# Substitutions in a minibinder against a putative pterin-4-alpha-carbinolamine dehydratase

The target was a putative pterin-4-alpha-carbinolamine dehydratase from Nocardiopsis flavescens.

Target sequence: MGETVKLTEEQIRDGLTRLDGWELDPEGPVLRRTLRLVGFPEAVSLVNTVAQAAEQAGHHPDIDIRYDTVHLALATHSEGAVTEKDMALAARIDELVPQG

Starting design: SELREYLKGLGIFIEVDVDPDDPYNPEKMRIRIFSAHEEASLEIRKLAYDYFLESKKEFKEKYPNNEIVYSLYETIGKLMKERIERLEANQ

A model of the two together, with the target as the first chain:
Amino acid sequence: MGETVKLTEEQIRDGLTRLDGWELDPEGPVLRRTLRLVGFPEAVSLVNTVAQAAEQAGHHPDIDIRYDTVHLALATHSEGAVTEKDMALAARIDELVPQG
Amino acid sequence: SELREYLKGLGIFIEVDVDPDDPYNPEKMRIRIFSAHEEASLEIRKLAYDYFLESKKEFKEKYPNNEIVYSLYETIGKLMKERIERLEANQ
């Protein structure tokens, strides 16, 4: 894997225009998305699917499940920043989210 | 513990908080899954996996009928094991 480059806030905002439901956290270099599913089994099912896709991508989100609501957080911890890895995985996760 | 916090930073970790008076009620649960450092060595990944397996065993012993939450342990454990096997095959 080649060197990973930190994205500027402007680069992140530009990338966000191609994503759905992701935001840049105003307090840190983290992309966040909150998803409400129809119920707990569906929330867990989404998380299981996201985990598999993240492993395929070699990059993983932090995940917080509160009943029917899933909070996802993406950052490149080794860089202390949002990178292209975060943007790419966010796009992949968008493809996995049920259309509602 | 300090080892637990260290391992959480190095590997995938599941933390399940339940209400001890109502431990099967999903509305009273919080489940957190933390990402691993992508550059962790094979040896660190094996240590994280051993800790993960103890957590999985403890969860099953305490809450044997919580199959939905257990599916997260099964999925993540499978992915961790497969990664270790791939890394071993490449040595």

The 91-residue binder laid its second strand alongside a target strand, with binder Ile31 and Ile33 making backbone hydrogen bonds to target Ile65 and Ile63. Its third helix ran along the target's helical face from Phe40 to Glu55, hydrogen-bonding to Asn48 midway. All structures and outcomes described here came from computation, not experiment.

Each candidate was compared with its parent, the best design up to that point.

## 1. Positions 12 and 47

This candidate changed binder isoleucine 12 to tryptophan, in a loop, and leucine 47 to isoleucine, in the second helix. Neither original residue touched the target consistently.

It ranked better and became the parent. Trp12 packed against target Ala51 and His60 and hydrogen-bonded to Glu55, while binder Ile47 made no lasting contact. The indole's reach is the likelier explanation, although neither substitution was tested alone.

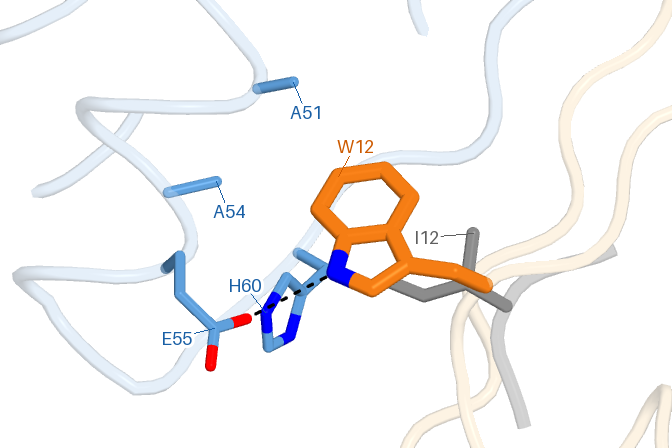
Isoleucine 12 to tryptophan near target Ala51, Ala54, Glu55 and His60, with the old side chain gray, the new one orange and target residues blue. Only one of the repeated predictions is pictured each time, with dashes for its possible hydrogen bonds; only those that persist from model to model count as bonds in the text.

## 2. Position 26

Binder proline 26, a loop residue resting on target Phe40 and Tyr67, was changed to arginine.

Predicted affinity fell, and the parent was kept. Arg26 reached Phe40 but not Tyr67. A compact, rigid ring probably suited this aromatic pair better than a flexible, charged chain.

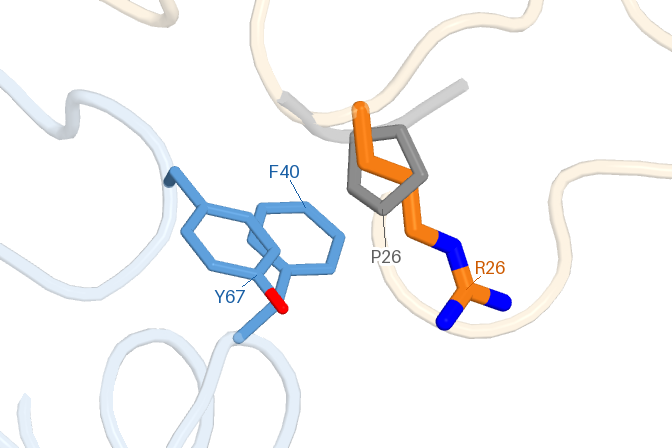
Proline 26 to arginine, beside target Phe40 and Tyr67.

## 3. Position 72

In the third helix, binder leucine 72 packed on target Val44 and Val47. The substitution was to isoleucine.

It was predicted to be neutral and was not retained. Ile72 kept Val44 but lost Val47, while binder Ile33 gained packing on target Ile63, perhaps in compensation.

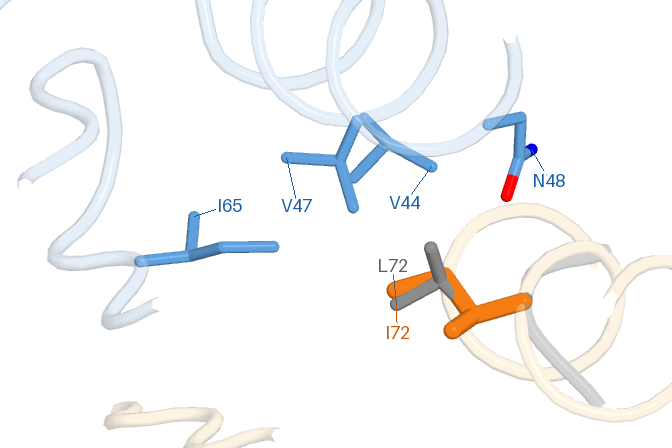
Leucine 72 to isoleucine, with target Val44, Val47, Asn48 and Ile65.

## 4. Position 68

A turn earlier, binder isoleucine 68 covered target Phe40, Pro41 and Val44. It was shortened to valine.

The candidate scored level with the parent, which stayed. Val68 still met Phe40 and Val44, suggesting that the lost Pro41 contact mattered little.

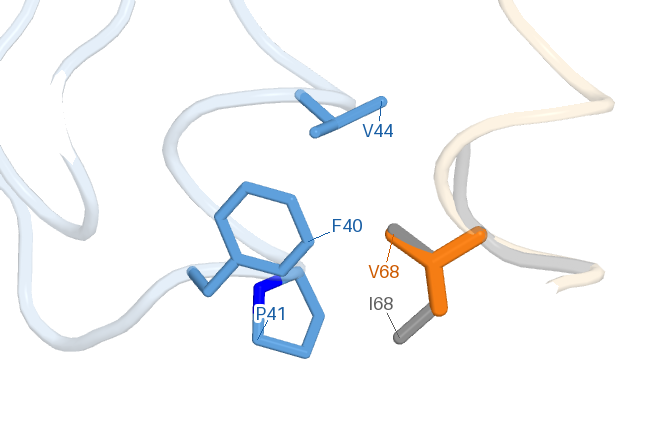
Isoleucine 68 to valine, against target Phe40, Pro41 and Val44.

## 5. Position 36

Binder alanine 36, a loop residue without a stable target contact, was changed to asparagine.

Predicted affinity held steady, so alanine remained. Asn36 packed on target His77, but binder Ser35 lost a hydrogen bond to target Asp62, and the effects may have canceled.

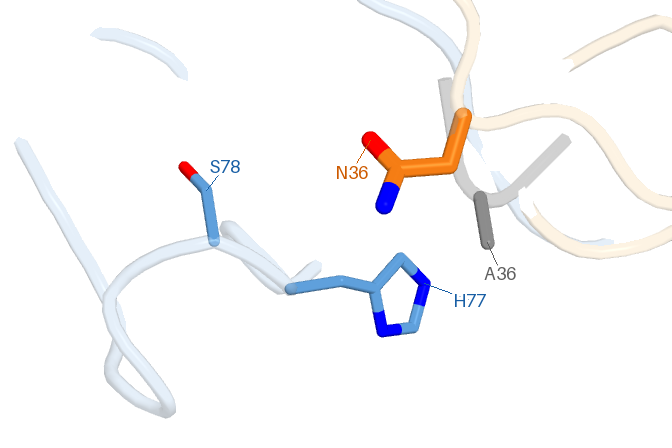
Alanine 36 to asparagine, near target His77 and Ser78.

## 6. Position 86

Late in the third helix, binder arginine 86 formed a salt bridge with target Glu55. This candidate changed it to tyrosine.

It ranked about the same and was set aside. Tyr86 found no lasting partner, so this peripheral salt bridge appeared dispensable.

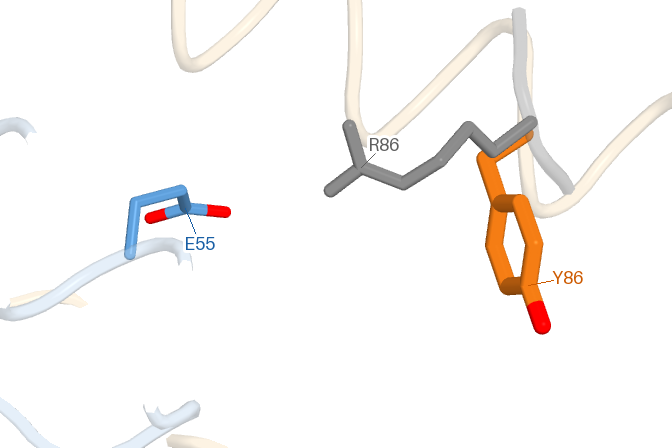
Arginine 86 to tyrosine, near target Glu55.

## 7. Position 83

Binder arginine 83, which made a salt bridge with target Glu55 and a hydrogen bond to its backbone, was changed to histidine.

Predicted affinity was essentially unchanged, and the parent stood. His83 hydrogen-bonded to Glu55, suggesting that a polar partner could suffice. Elsewhere, target Asp62 gained a salt bridge with binder Lys8 and lost its hydrogen bonds to binder Ser35.

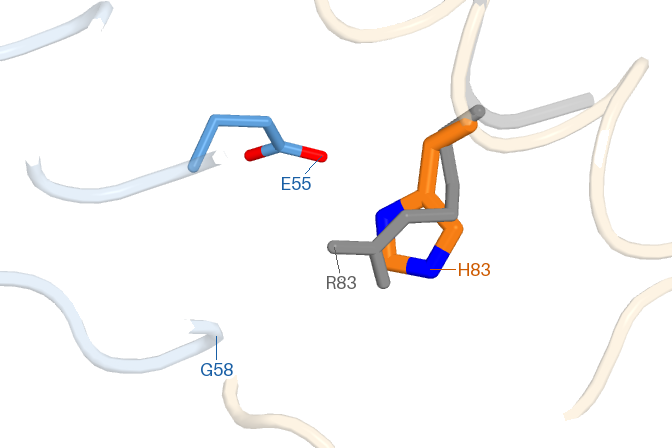
Arginine 83 to histidine, with target Glu55 and Gly58.

## 8. Position 86

Changing binder arginine 86 to alanine removed the side chain that paired with target Glu55.

The candidate scored on a par with the parent and was not kept. Ala86 made no steady contact. As with tyrosine, the loss seemed tolerable, possibly because binder Arg83 and Trp12 also engaged Glu55.

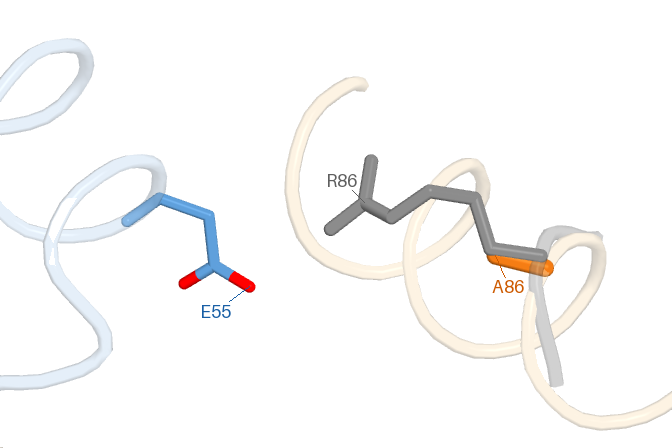
Arginine 86 to alanine, near target Glu55.

## 9. Position 31

Binder isoleucine 31 packed on target Phe40 and Ile65 while pairing with the Ile65 backbone. It was changed to methionine.

Predicted affinity decreased sharply, and isoleucine stayed. Met31 kept the same partners, so the contacts did not explain the drop. Isoleucine's branched shape favors strands and may have held this one more firmly.

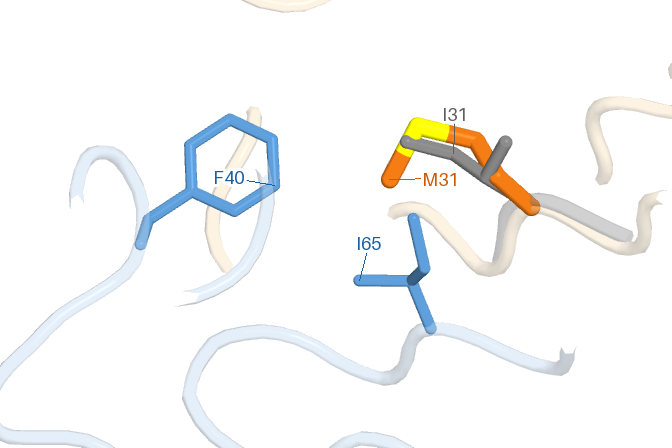
Isoleucine 31 to methionine, against target Phe40 and Ile65.

## 10. Position 72

Binder leucine 72, seated on target Val44 and Val47, was changed to tyrosine.

This candidate scored far below the parent and was dropped. Tyr72 touched both valines and also target Ile65, but binder Ile31 and Val69 came off target Phe40, and binder Ile68 off target Pro41. The bulky ring probably wedged the surfaces apart.

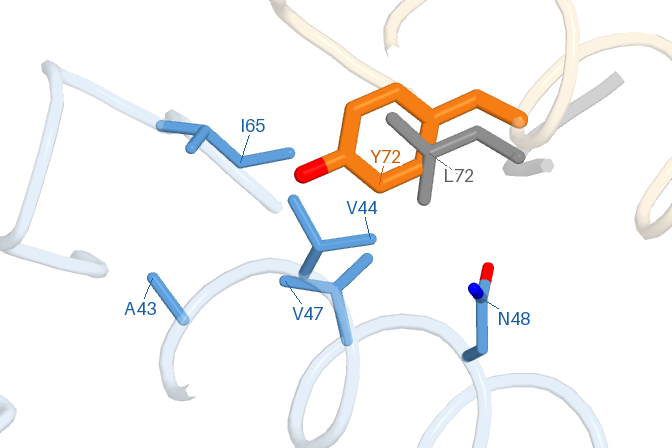
Leucine 72 to tyrosine, among target Ala43, Val44, Val47, Asn48 and Ile65.

## 11. Position 33

Binder isoleucine 33, whose backbone paired with target Ile63, was changed to aspartate.

The substitution was predicted to be strongly deleterious, leaving the parent in place. The backbone bond survived, and binder His37 gained packing on target His77. The likely cost was a charge in hydrophobic surroundings, compounded by aspartate's poor fit to strands.

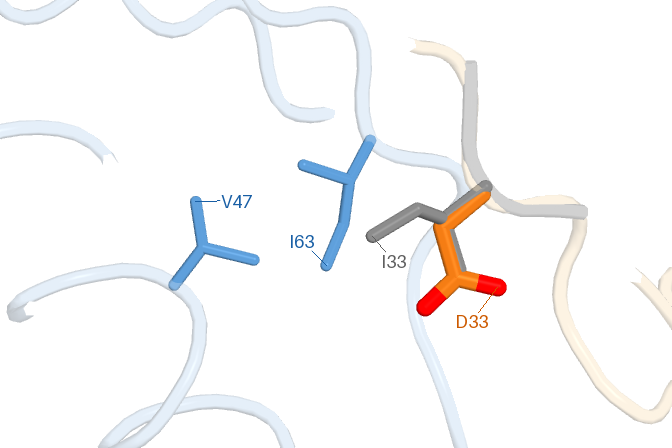
Isoleucine 33 to aspartate, near target Val47 and Ile63.

## 12. Positions 38 and 68

This candidate combined binder glutamate 38 to aspartate with isoleucine 68 to valine. In the parent, the loop residue Glu38 had no consistent contact, while Ile68 touched target Phe40, Pro41 and Val44.

The pair was predicted to be neutral, and neither was adopted. Asp38 hydrogen-bonded to target His59, Val68 again gave up Pro41, and binder Ser35 lost a hydrogen bond to target Asp62. Since valine alone had been neutral, aspartate apparently added little overall.

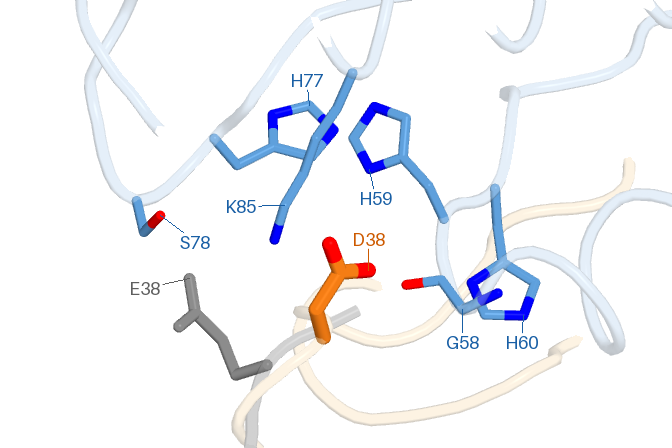
Glutamate 38 to aspartate, with target Gly58, His59, His60, His77, Ser78 and Lys85.

## 13. Positions 38 and 72

Here binder glutamate 38 to histidine accompanied leucine 72 to serine. Glu38 lacked a steady partner, whereas Leu72 lay on target Val44 and Val47.

Predicted affinity fell steeply, and both were discarded. His38 remained unengaged. Ser72 left the valines and hydrogen-bonded to target Asn48, which lost its bond to binder Thr75. Binder Met29 and Ile33 gained packing on target Phe40 and Ile63, respectively. Uncovering the valines was the probable cause, though serine was not tested alone.

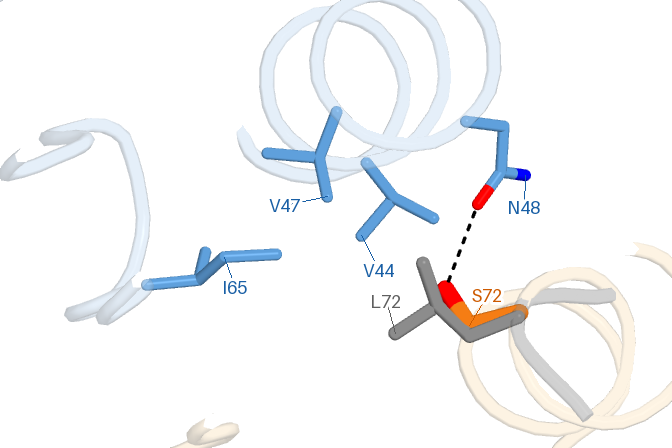
Leucine 72 to serine, with target Val44, Val47, Asn48 and Ile65.

## 14. Position 35

Just past the second strand, binder serine 35 packed on target His60 and hydrogen-bonded to Asp62. It was changed to glycine.

The candidate scored above the parent and replaced it. Gly35 only grazed target His60, Pro61 and Asp62, but binder Ala36 gained a backbone hydrogen bond to His60 and binder His37 packed on target His77. Binder Arg86 lost its salt bridge to target Glu55. Glycine's backbone freedom probably let the loop settle more favorably.

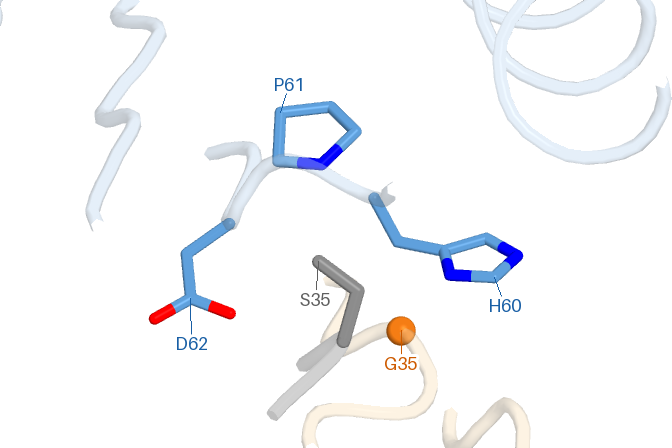
Serine 35 to glycine, beside target His60, Pro61 and Asp62.

## 15. Positions 79 and 86

Binder leucine 79 to tyrosine was paired with arginine 86 to leucine. Leu79 packed on target Ala51, Gln52 and Glu55, while Arg86 now only brushed Glu55.

The candidate ranked worse, so the Gly35 parent stayed. Tyr79 kept the same partners, Leu86 had none, and binder Gly35 gained backbone hydrogen bonds to target Pro61 and Asp62. These contacts offered no clear explanation. Earlier tolerance at position 86 hinted that tyrosine's bulk was responsible, but it was not tested separately.

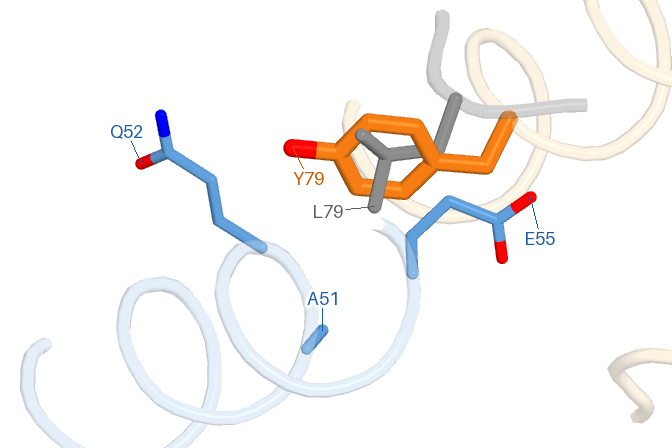
Leucine 79 to tyrosine, against target Ala51, Gln52 and Glu55.

## 16. Position 36

Binder alanine 36, now hydrogen-bonded through its backbone to target His60, was changed to proline.

Predicted affinity increased, and the substitution was kept. Pro36 preserved that bond and added packing on His60, although binder Trp12 lost contact with target Ala54. The ring may also have stiffened the loop in a favorable shape.

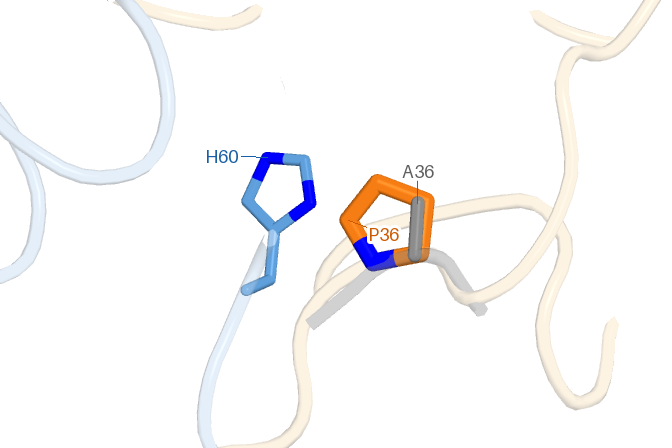
Alanine 36 to proline, beside target His60.

## The best design and what the target favors

The best design carried Trp12, Gly35, Pro36 and Ile47. It ranked far better than the start, with a confidently predicted interface.

Final sequence: SELREYLKGLGWFIEVDVDPDDPYNPEKMRIRIFGPHEEASLEIRKIAYDYFLESKKEFKEKYPNNEIVYSLYETIGKLMKERIERLEANQ

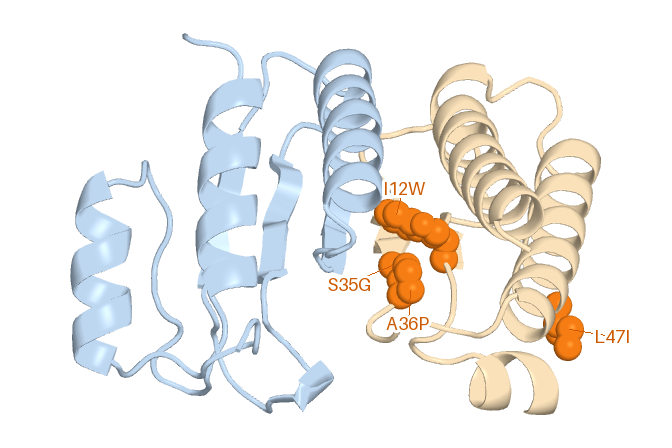
The final complex, with the target pale blue, the binder pale orange and side chains that differ from the start as orange spheres.

The predictions favor a binder that pairs with the target strand at Ile63 and Ile65 and covers Phe40, Val44 and Val47 with well-fitted aliphatic side chains. On the binder, that means isoleucine at 31 and 33, leucine or isoleucine at 72, and isoleucine or valine at 68. Binder Pro26 suits target Phe40 and Tyr67, while binder Ser71 and Thr75 provide hydroxyls for target Asn48.

Around target His60, the predictions favor binder Gly35 followed by Pro36, and probably a large aromatic at 12. Target Glu55 accepts arginine or histidine at binder position 83, and position 86 appears permissive.

The binder substitutions predicted to be worth avoiding are arginine at 26, methionine at 31, aspartate at 33 and tyrosine at 72. Serine at 72 and tyrosine at 79 are also suspect, though each was seen only alongside another substitution.